# Designing a minibinder against the UmuC domain of DNA polymerase IV

The target is the UmuC domain of DNA polymerase IV from Listeria monocytogenes serotype 4b: IIHIDMDAFYASVEQRDHPEFRGKPLIIGGDPNKRGVVATCSYEARKFGVHSAMPTRQAAKLCPNGIFIHGNMAHYVEVSNQIREIFSRYTDIIEPLSLDEAYLDVTENKKGMKSATMVAREIQQTIYQELGLTASAGVSFNKFIAKIASDFKKPAGITVVTPEEAEAFLEQIPVTKFYGVG

The starting design is a 68-residue minibinder: QSLMEKARRYHSPEIVELIEEAYNIAKEMRSEEDIFLVKVLVEASKGDRNAKEAVEILLRVIRKARNQ

The predicted pose of the binder on its target:
């Protein structure tokens, strides 16, 4: 199982398409003067403590120089479809969870590749080469571990967890969240 | 709806029993991290043929942490 998760999806699409947003705190959500929440934000904004589902007013207090935009959902759907087309080159067993993440079962992939890790690398490289976007992946024998693993090395990371490694991997997660945030 | 209601809807009784044990231990220890992992497992393992192995691994991790 591969869990693919695009890195700060909406924000990365906007930063790809608008060079003036690159390297800046970008917050995609409602008007900070109204009741609204952050849909997503760039990694620069996350350094100020901004995160998804945060009230937009609070995000504006934490990051007063942040760029606030409403986004373009139709465009994000279009990009998501381009990403899913790339997945379809490797497998038909695709479980989309959202516009920016999916589980892929590549046990019997369309290209006869014997390594799920190599499939994940090719997909990541192809997304970057064709779309200019980065994705992170978790590769494991089940969906739960793969999903946890995909968040372990963000952005643009691939984390592989074998059955033998799974127990030790899970044991370090609470410590990593508490001590390894950095 | 509670986490255990979701677990019963998504998973077999055998797997639900393991999830409940992991959840109860995590609550007893007041470990918000382990509670979060149980919640992620319930959602992520829906329809996964390896769900039982996933919850058994998490349960071993949680039991080990209880022994400090």
């Amino acid at each position: 199982i591969i869990h693919i998760d695009m890195d700060a999806f909406y924000a990365s699409v906007e930063q790809r398409d608008h060079p003036e947003f690159r390297g800046k705190p970008l917050i995609i959500g409602g008007d900070p003067n109204k009741r609204g929440v952050v849909a997503t934000c760039s990694y620069e904004a996350r350094k100020f403590g901004v995160h998804s589902a945060m009230p937009t007013r609070q995000a504006a207090k934490l990051c007063p120089n942040g760029i606030f935009i409403h986004g373009n959902m139709a465009h994000y759907v279009e990009v998501s479809n381009q990403i899913r087309e790339i997945f379809s080159r490797y497998t038909d067993i695709i479980e989309p969870l959202s516009l920016d993440e999916a589980y892929l079962d590549v046990t019997e992939n369309k290209k006869g590749m014997k390594s799920a890790t190599m499939v994940a690398r090719e997909i990541q490289q192809t997304i970057y080469q064709e779309l200019g976007l980065t994705a992170s992946a978790g590769v494991s024998f089940n969906k739960f571990i793969a999903k946890i693993a995909s968040d372990f090395k963000k952005p643009a990371g691939i984390t592989v967890v074998t059955p033998e490694e799974a127990e030790a991997f899970l044991e370090q997660i609470p410590v990593t969240k508490f001590y390894g945030v950095g | 709806q509670s986490l255990m209601e979701k677990a019963r809807r998504y998973h077999s009784p055998e797997i639900v029993e393991l999830i409940e044990e992991a959840y109860n231990i995590a609550k007893e220890m007041r470990s918000e991290e382990d509670i979060f992992l149980v919640k992620v497992l319930v959602e992520a393992s829906k329809g996964d043929r390896n769900a039982k192995e996933a919850v058994e691994i998490l349960l071993r991790v949680i039991r080990k942490a209880r022994n400090q």

The site centres on target Phe144, which meets Leu37, Val40, Leu41 and Ala44 from the binder's third helix and Ala54 and Leu58 from its fourth. The loop between these helices lies against target Phe141, Asn142 and Lys143, while the fourth helix continues past target Glu167, Leu170 and Glu171.

All structures and binding effects described here are computed predictions, not measurements. Each candidate is made from the best design so far, the incumbent, and compared with it.

## 1. Leu58Glu

Leu58Glu is predicted to impair binding severely. Leu58, on the binder's fourth helix, rests against target Phe144, whereas the glutamate variant cannot be placed reliably on the target. The likely cause is the cost of burying a charge beside an aromatic ring. Leucine stays.

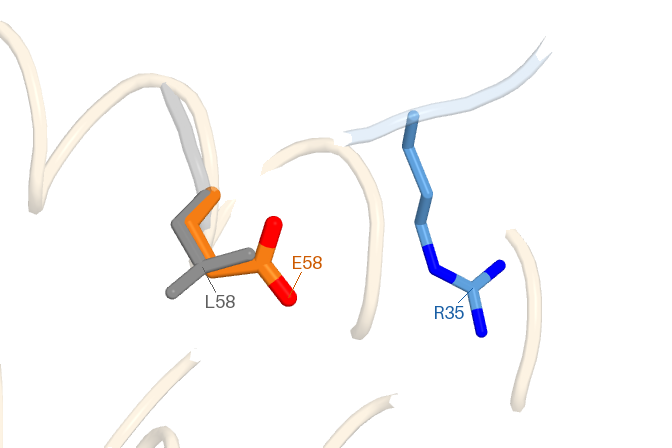
Leu58Glu near target Arg35, with the old binder overlaid on the new pose; in all close-ups the old side chain is gray, the new one orange and target residues blue. Each close-up shows one of several predicted models, with close polar atoms joined by dashes; a bond that most other predictions lack is treated as absent in the text.

## 2. Lys64Tyr

Lys64Tyr leaves the ranking about where it was. On the fourth helix, binder Lys64 forms a salt bridge with target Glu171, and tyrosine lies against that glutamate instead. Packing may compensate for the lost charge pair, but with no net advantage the lysine is retained.

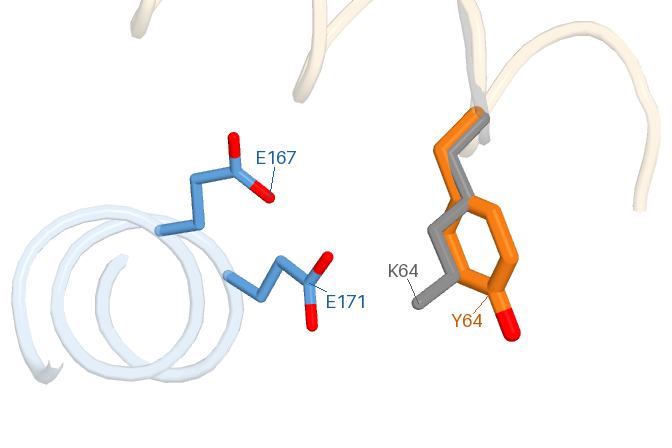
Lys64Tyr with target Glu167 and Glu171.

## 3. Asp48Gln

Asp48Gln makes little difference to predicted binding and is not kept. Both loop residues touch target Lys143 and hydrogen-bond to its backbone, suggesting that this role needs no negative charge. Other losses appear tolerable, including this position's contact with target Asn142 and those of binder Leu37 and Ala54 with target Phe144.

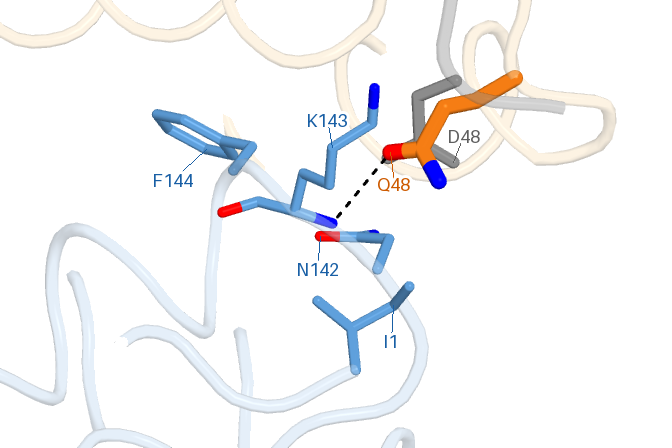
Asp48Gln with target Ile1, Asn142, Lys143 and Phe144.

## 4. Lys46Arg

With Lys46Arg, the candidate ranks about level with the incumbent, which stays. This loop position hydrogen-bonds to target Lys143 through its own backbone, so exchanging one positive side chain for another leaves the interaction intact.

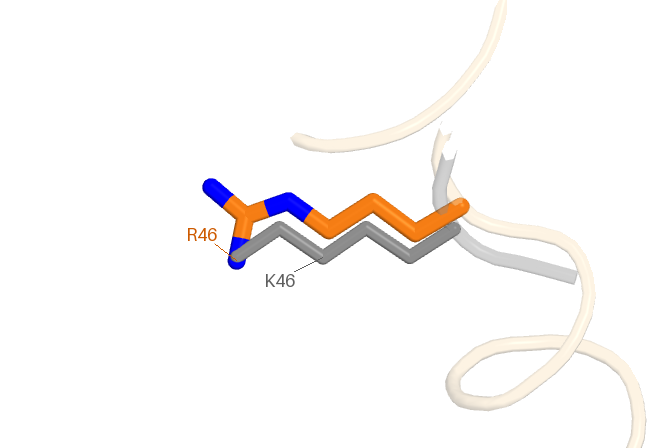
Lys46Arg, with no target residue near enough to be drawn.

## 5. Leu37Trp, Asn50Val and Ala54Met

Together, Leu37Trp, Asn50Val and Ala54Met rank far lower and are discarded. Binder Leu37 and Ala54 originally touch target Phe144, and binder Asn50 hydrogen-bonds to the backbone of target Phe141. The candidate has no dependable binding geometry. Two enlarged side chains may crowd Phe144, although no single replacement can be blamed.

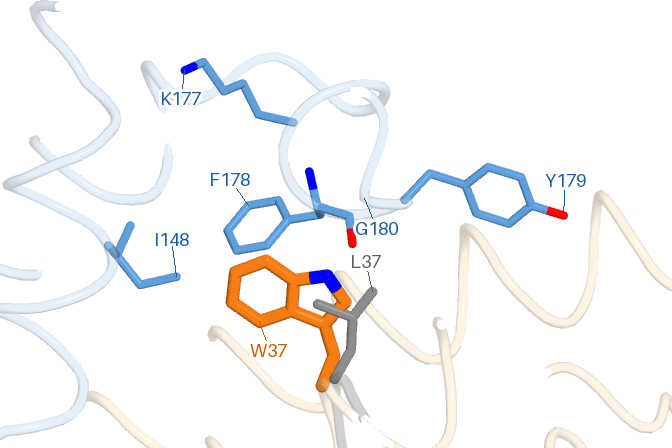
Leu37Trp with target Ile148, Lys177, Phe178, Tyr179 and Gly180, the old binder overlaid on the new pose.

## 6. Val40Phe, Ala44Met and Ile57Leu

The combination of Val40Phe, Ala44Met and Ile57Leu is predicted to impair binding. On the third helix, Phe40 adds a contact with target Ile148 and Met44 adds one with target Lys147. On the fourth, Leu57 trades target Phe141 for Ile145 and Leu170. Meanwhile, binder Leu37 leaves target Phe144 for Pro174. The extra bulk may disturb the fit despite the new contacts, but the effects cannot be separated. None is kept.

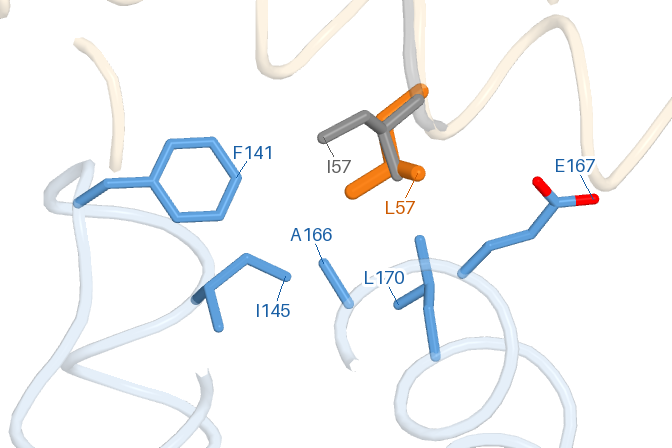
Ile57Leu among target Phe141, Ile145, Ala166, Glu167 and Leu170.

## 7. Glu33Trp

Glu33Trp has no appreciable effect on rank. Binder Glu33, on the third helix, touches target Pro174. Tryptophan instead reaches target Ile173, Val175 and Phe178, and its backbone hydrogen-bonds to target Tyr179. These nonpolar neighbours seem suited to an indole ring, so the contacts do not explain the lack of gain. Glutamate remains.

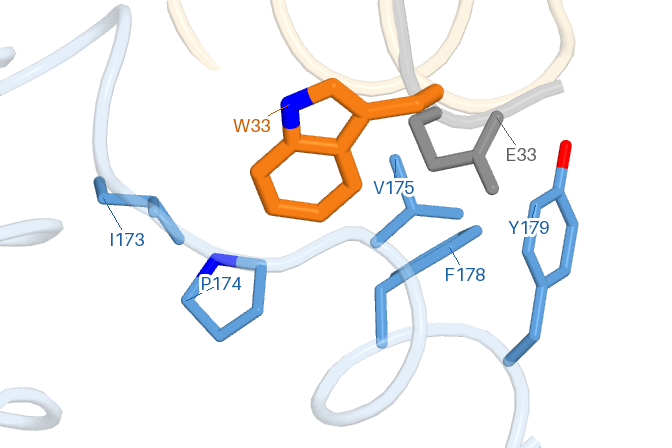
Glu33Trp with target Ile173, Pro174, Val175, Phe178 and Tyr179.

## 8. Glu20Lys, Phe36Tyr and Asn50Asp

Predicted binding is essentially unchanged by Glu20Lys, Phe36Tyr and Asn50Asp, and the incumbent stands. Position 20, on the second helix, has no steady target contact in either form, and Tyr36, on the third, only grazes target Ile148 and Asp151. In the loop, Asp50 stays against target Asn142 but loses the hydrogen bond to target Phe141. Small opposing effects could be hidden here.

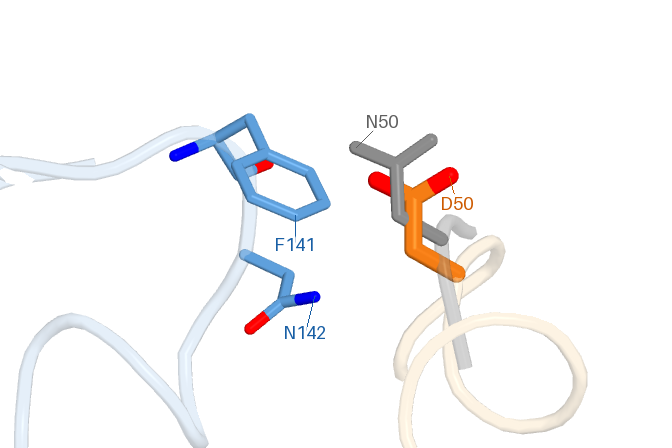
Asn50Asp beside target Phe141 and Asn142.

## 9. Asn50Trp

The Asn50Trp candidate ranks about the same and is set aside. Tryptophan lies against target Phe141 and Asn142, giving up asparagine's hydrogen bond. Elsewhere, binder Glu33 gains a salt bridge with target Lys177, while binder Lys46 loses its bond to target Lys143. The gains and losses may cancel.

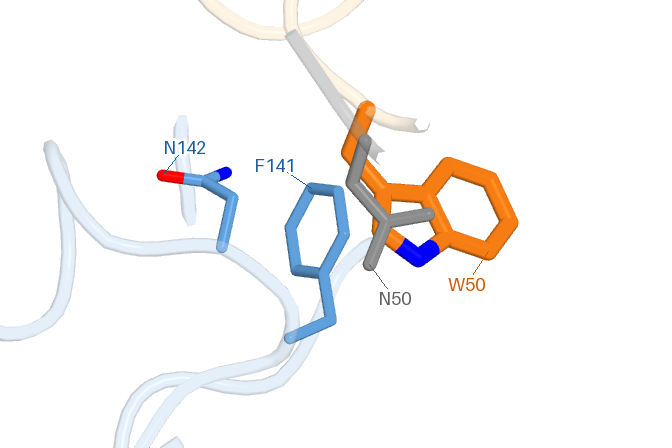
Asn50Trp beside target Phe141 and Asn142.

## 10. Asn50Leu

Asn50Leu is predicted neither to improve nor to impair binding, so it is not adopted. Leucine also exchanges the hydrogen bond for packing against target Phe141, while still touching Asn142. That bond appears dispensable, yet a nonpolar side chain is not in itself enough to help.

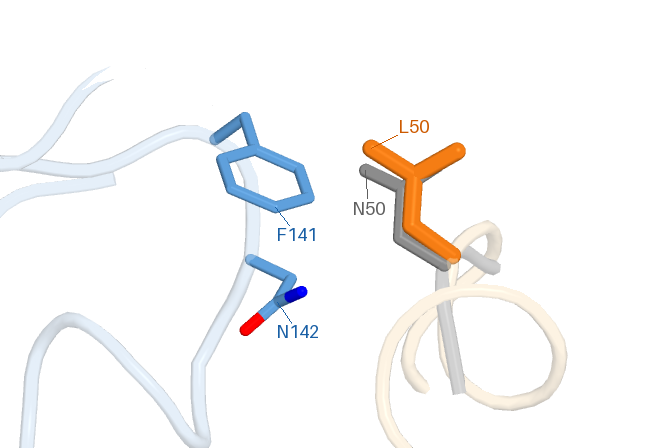
Asn50Leu beside target Phe141 and Asn142.

## 11. Leu37Ala

Leu37Ala ranks lower. On the third helix, leucine sits against target Phe144, which alanine scarcely reaches. Binder Val40, Leu58 and Val61 also lose contact with target Lys147, Phe144 and Leu170, respectively. Since earlier candidates lose the Leu37 contact without penalty, this wider loosening is the more plausible cause. Leucine is retained.

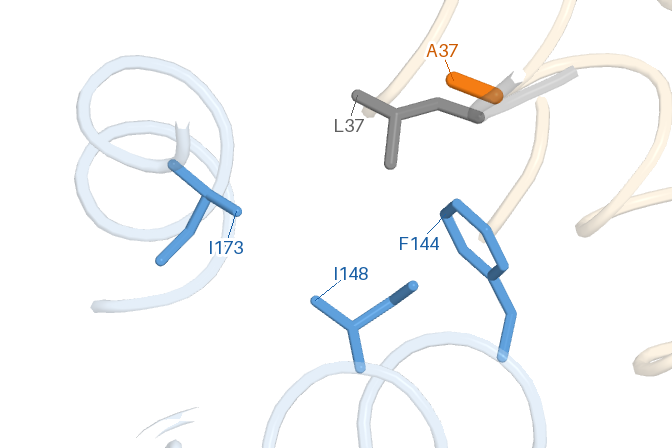
Leu37Ala with target Phe144, Ile148 and Ile173.

## 12. Asp34Phe

Asp34Phe is predicted to improve binding. Aspartate at this third-helix position makes no lasting contact with the target, whereas phenylalanine settles against target Pro174 with the other contacts preserved. Aromatic rings pair well with proline, so the gain probably comes from extending the nonpolar interface without disturbing its centre. This candidate becomes the incumbent.

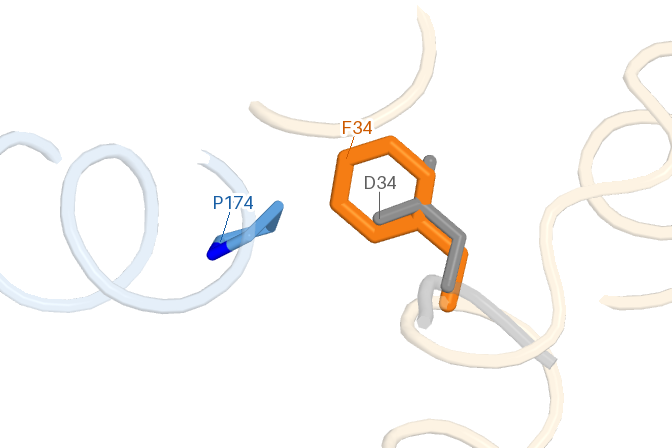
Asp34Phe beside target Pro174.

## 13. Asn50His

Adding Asn50His to the design carrying Phe34 ranks higher and gives a new incumbent. Histidine lies against target Phe141 and Asn142 without asparagine's hydrogen bond, and binder Phe36 gains contact with target Phe178. A compact, polar ring may suit this mix of aromatic and amide neighbours. However, tryptophan and leucine touch the same pair without benefit in the starting design, so contacts alone do not explain the preference.

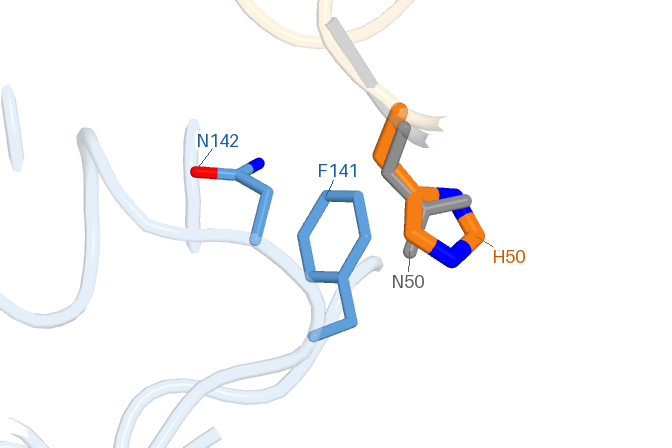
Asn50His beside target Phe141 and Asn142.

## 14. Ile57Trp

Ile57Trp ranks far lower and is rejected. In the incumbent, this fourth-helix isoleucine fits against target Ala166 and Glu167. With tryptophan, the bound arrangement becomes uncertain, suggesting that there is too little room between the helices for so large a ring.

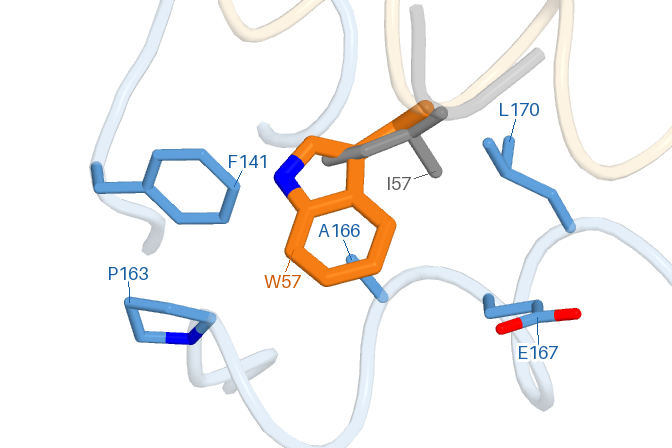
Ile57Trp with target Phe141, Pro163, Ala166, Glu167 and Leu170.

## 15. Arg9Glu, Glu20Lys and Lys46Arg

As a group, Arg9Glu, Glu20Lys and Lys46Arg are predicted to improve binding, and all three enter the incumbent. Positions 9 and 20, on the first and second helices, have no steady target contact before or after. Arg46 keeps the backbone hydrogen bond to target Lys143. The contacts thus leave the gain unexplained. A changed charge distribution might help, but Arg9Glu is never tested alone and cannot take the credit merely for being new.

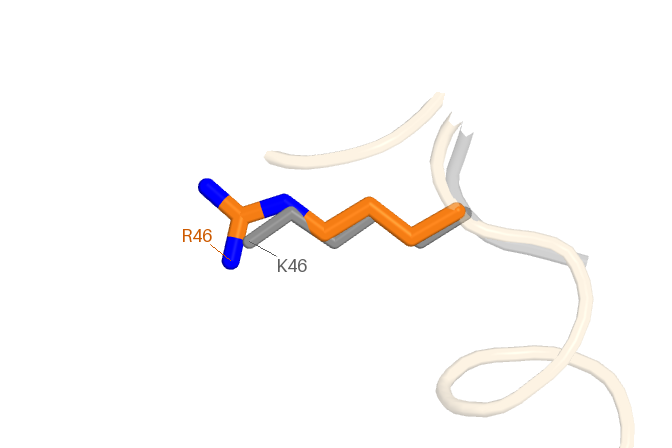
Lys46Arg, with no target residue within drawing range.

## 16. Glu33Gln, Leu37Ser and Ala44Gln

Glu33Gln, Leu37Ser and Ala44Gln together are predicted to impair binding greatly. All lie on the third helix. Gln33 moves from target Pro174 to Val175, and Ser37 leaves target Phe144 and Ile148 for Phe178. Gln44 also leaves Phe144, hydrogen-bonding to target Tyr103 and touching Lys147 and Val181. The set probably strips too much nonpolar cover from Phe144 for a new hydrogen bond to repay. It is discarded.

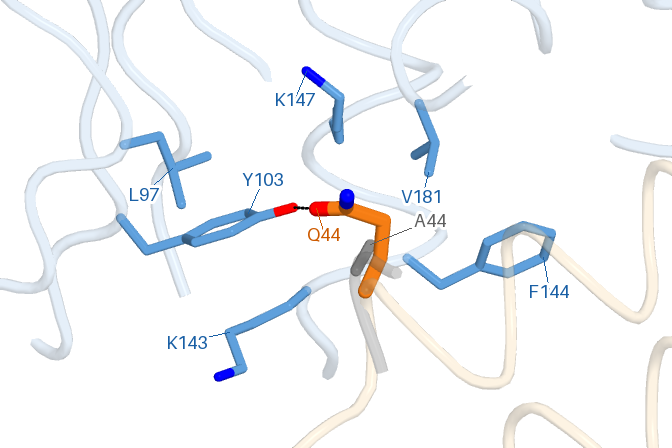
Ala44Gln with target Leu97, Tyr103, Lys143, Phe144, Lys147 and Val181.

## 17. His50Asn

His50Asn, which restores the starting residue, ranks lower. Asparagine recovers its hydrogen bond to the backbone of target Phe141 but lacks histidine's packing against Phe141 and Asn142. Binder Glu53 also loses touch with Phe141. This reversal supports the preference for histidine in a second background, and His50 stays.

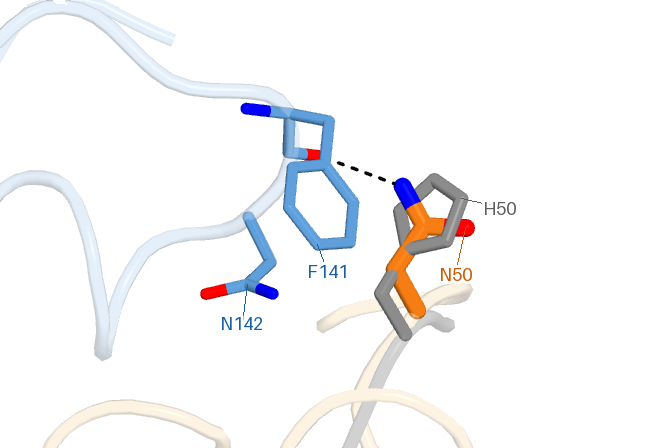
His50Asn beside target Phe141 and Asn142.

## 18. Glu33Gln

On its own, Glu33Gln ranks about level with the incumbent and is not carried forward. Glutamine keeps the contact with target Pro174 and adds target Phe178, so the charge seems unnecessary. By inference, the large loss in candidate 16 depends on Leu37Ser, Ala44Gln or both.

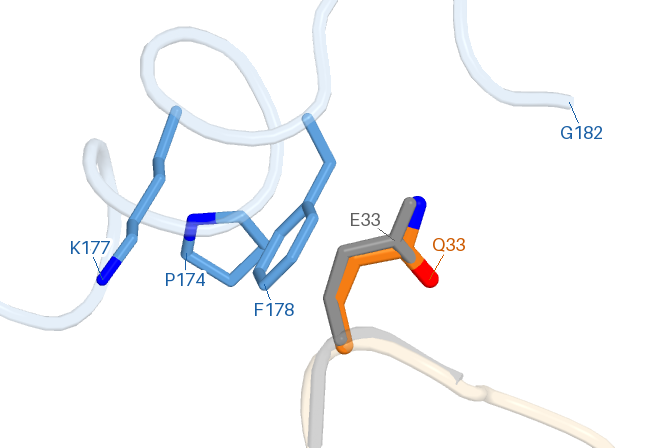
Glu33Gln with target Pro174, Lys177, Phe178 and Gly182.

## 19. Leu37Met, Ile57Met and Val61Asn

A candidate bearing Leu37Met, Ile57Met and Val61Asn ranks far lower and is dropped. In the incumbent, Leu37 meets target Phe144 and Ile148, Ile57 meets target Ala166 and Glu167, and Val61 meets target Glu167, Leu170 and Glu171. No trustworthy complex emerges after the change. Swapping branched nonpolar side chains for flexible or polar ones may loosen both helices, though the individual effects are unknown.

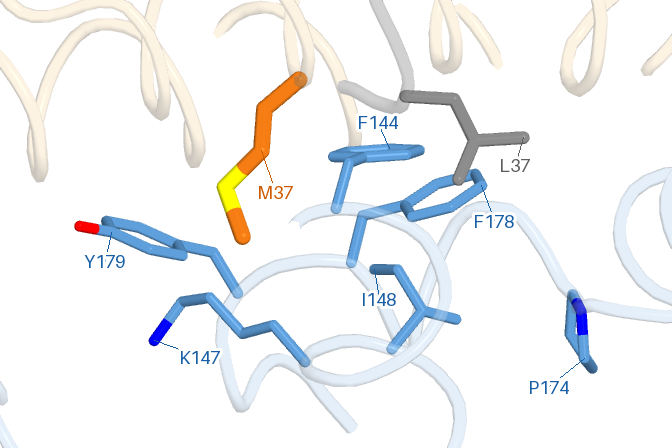
Leu37Met with target Phe144, Lys147, Ile148, Pro174, Phe178 and Tyr179.

## The resulting design and what the target favors

The best design overall is candidate 15: QSLMEKAREYHSPEIVELIKEAYNIAKEMRSEEFIFLVKVLVEASRGDRHAKEAVEILLRVIRKARNQ

It carries Arg9Glu, Glu20Lys, Asp34Phe, Lys46Arg and Asn50His. It ranks far higher than the starting design, and its interface is predicted with moderate confidence.

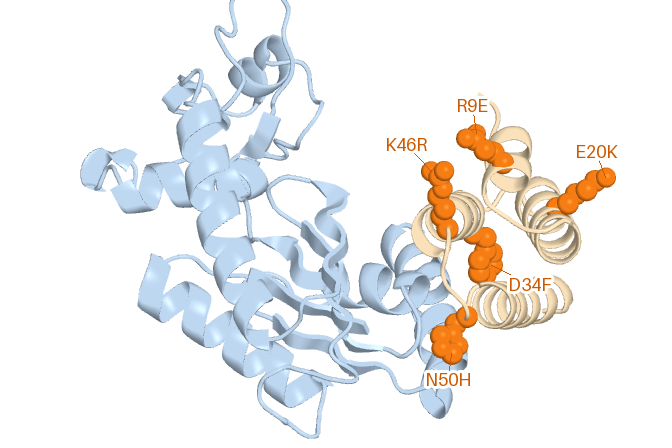
The final complex, with the target pale blue, the binder pale orange and the side chains that differ from the start as orange spheres.

The predictions favor a closely fitted nonpolar cradle around target Phe144, built from binder Leu37, Val40, Leu41 and Leu58 and the small Ala44 and Ala54. Beside it, the binder's branched Ile57 and Val61 cover the target helix spanning Ala166 to Glu171. Binder Arg60 and Lys64 pair with that helix's glutamates, although tyrosine serves about as well at 64.

At the edges, the clearest predicted gains come from binder Phe34 against target Pro174 and binder His50 against target Phe141 and Asn142. Binder position 33 accepts varied side chains, and positions 46 and 48 tolerate replacements that keep their own hydrogen bonds to target Lys143. The binder's Glu9, Lys20 and Arg46 are supported only as a set.

The predictions argue against a negative charge at binder position 58, a bulky ring at 57 and truncation to alanine at 37. They also disfavor the tested combinations that add bulk or polarity to the central contacts. On this evidence, the favored course is to preserve the fit around target Phe144 and add well-matched packing at its margins.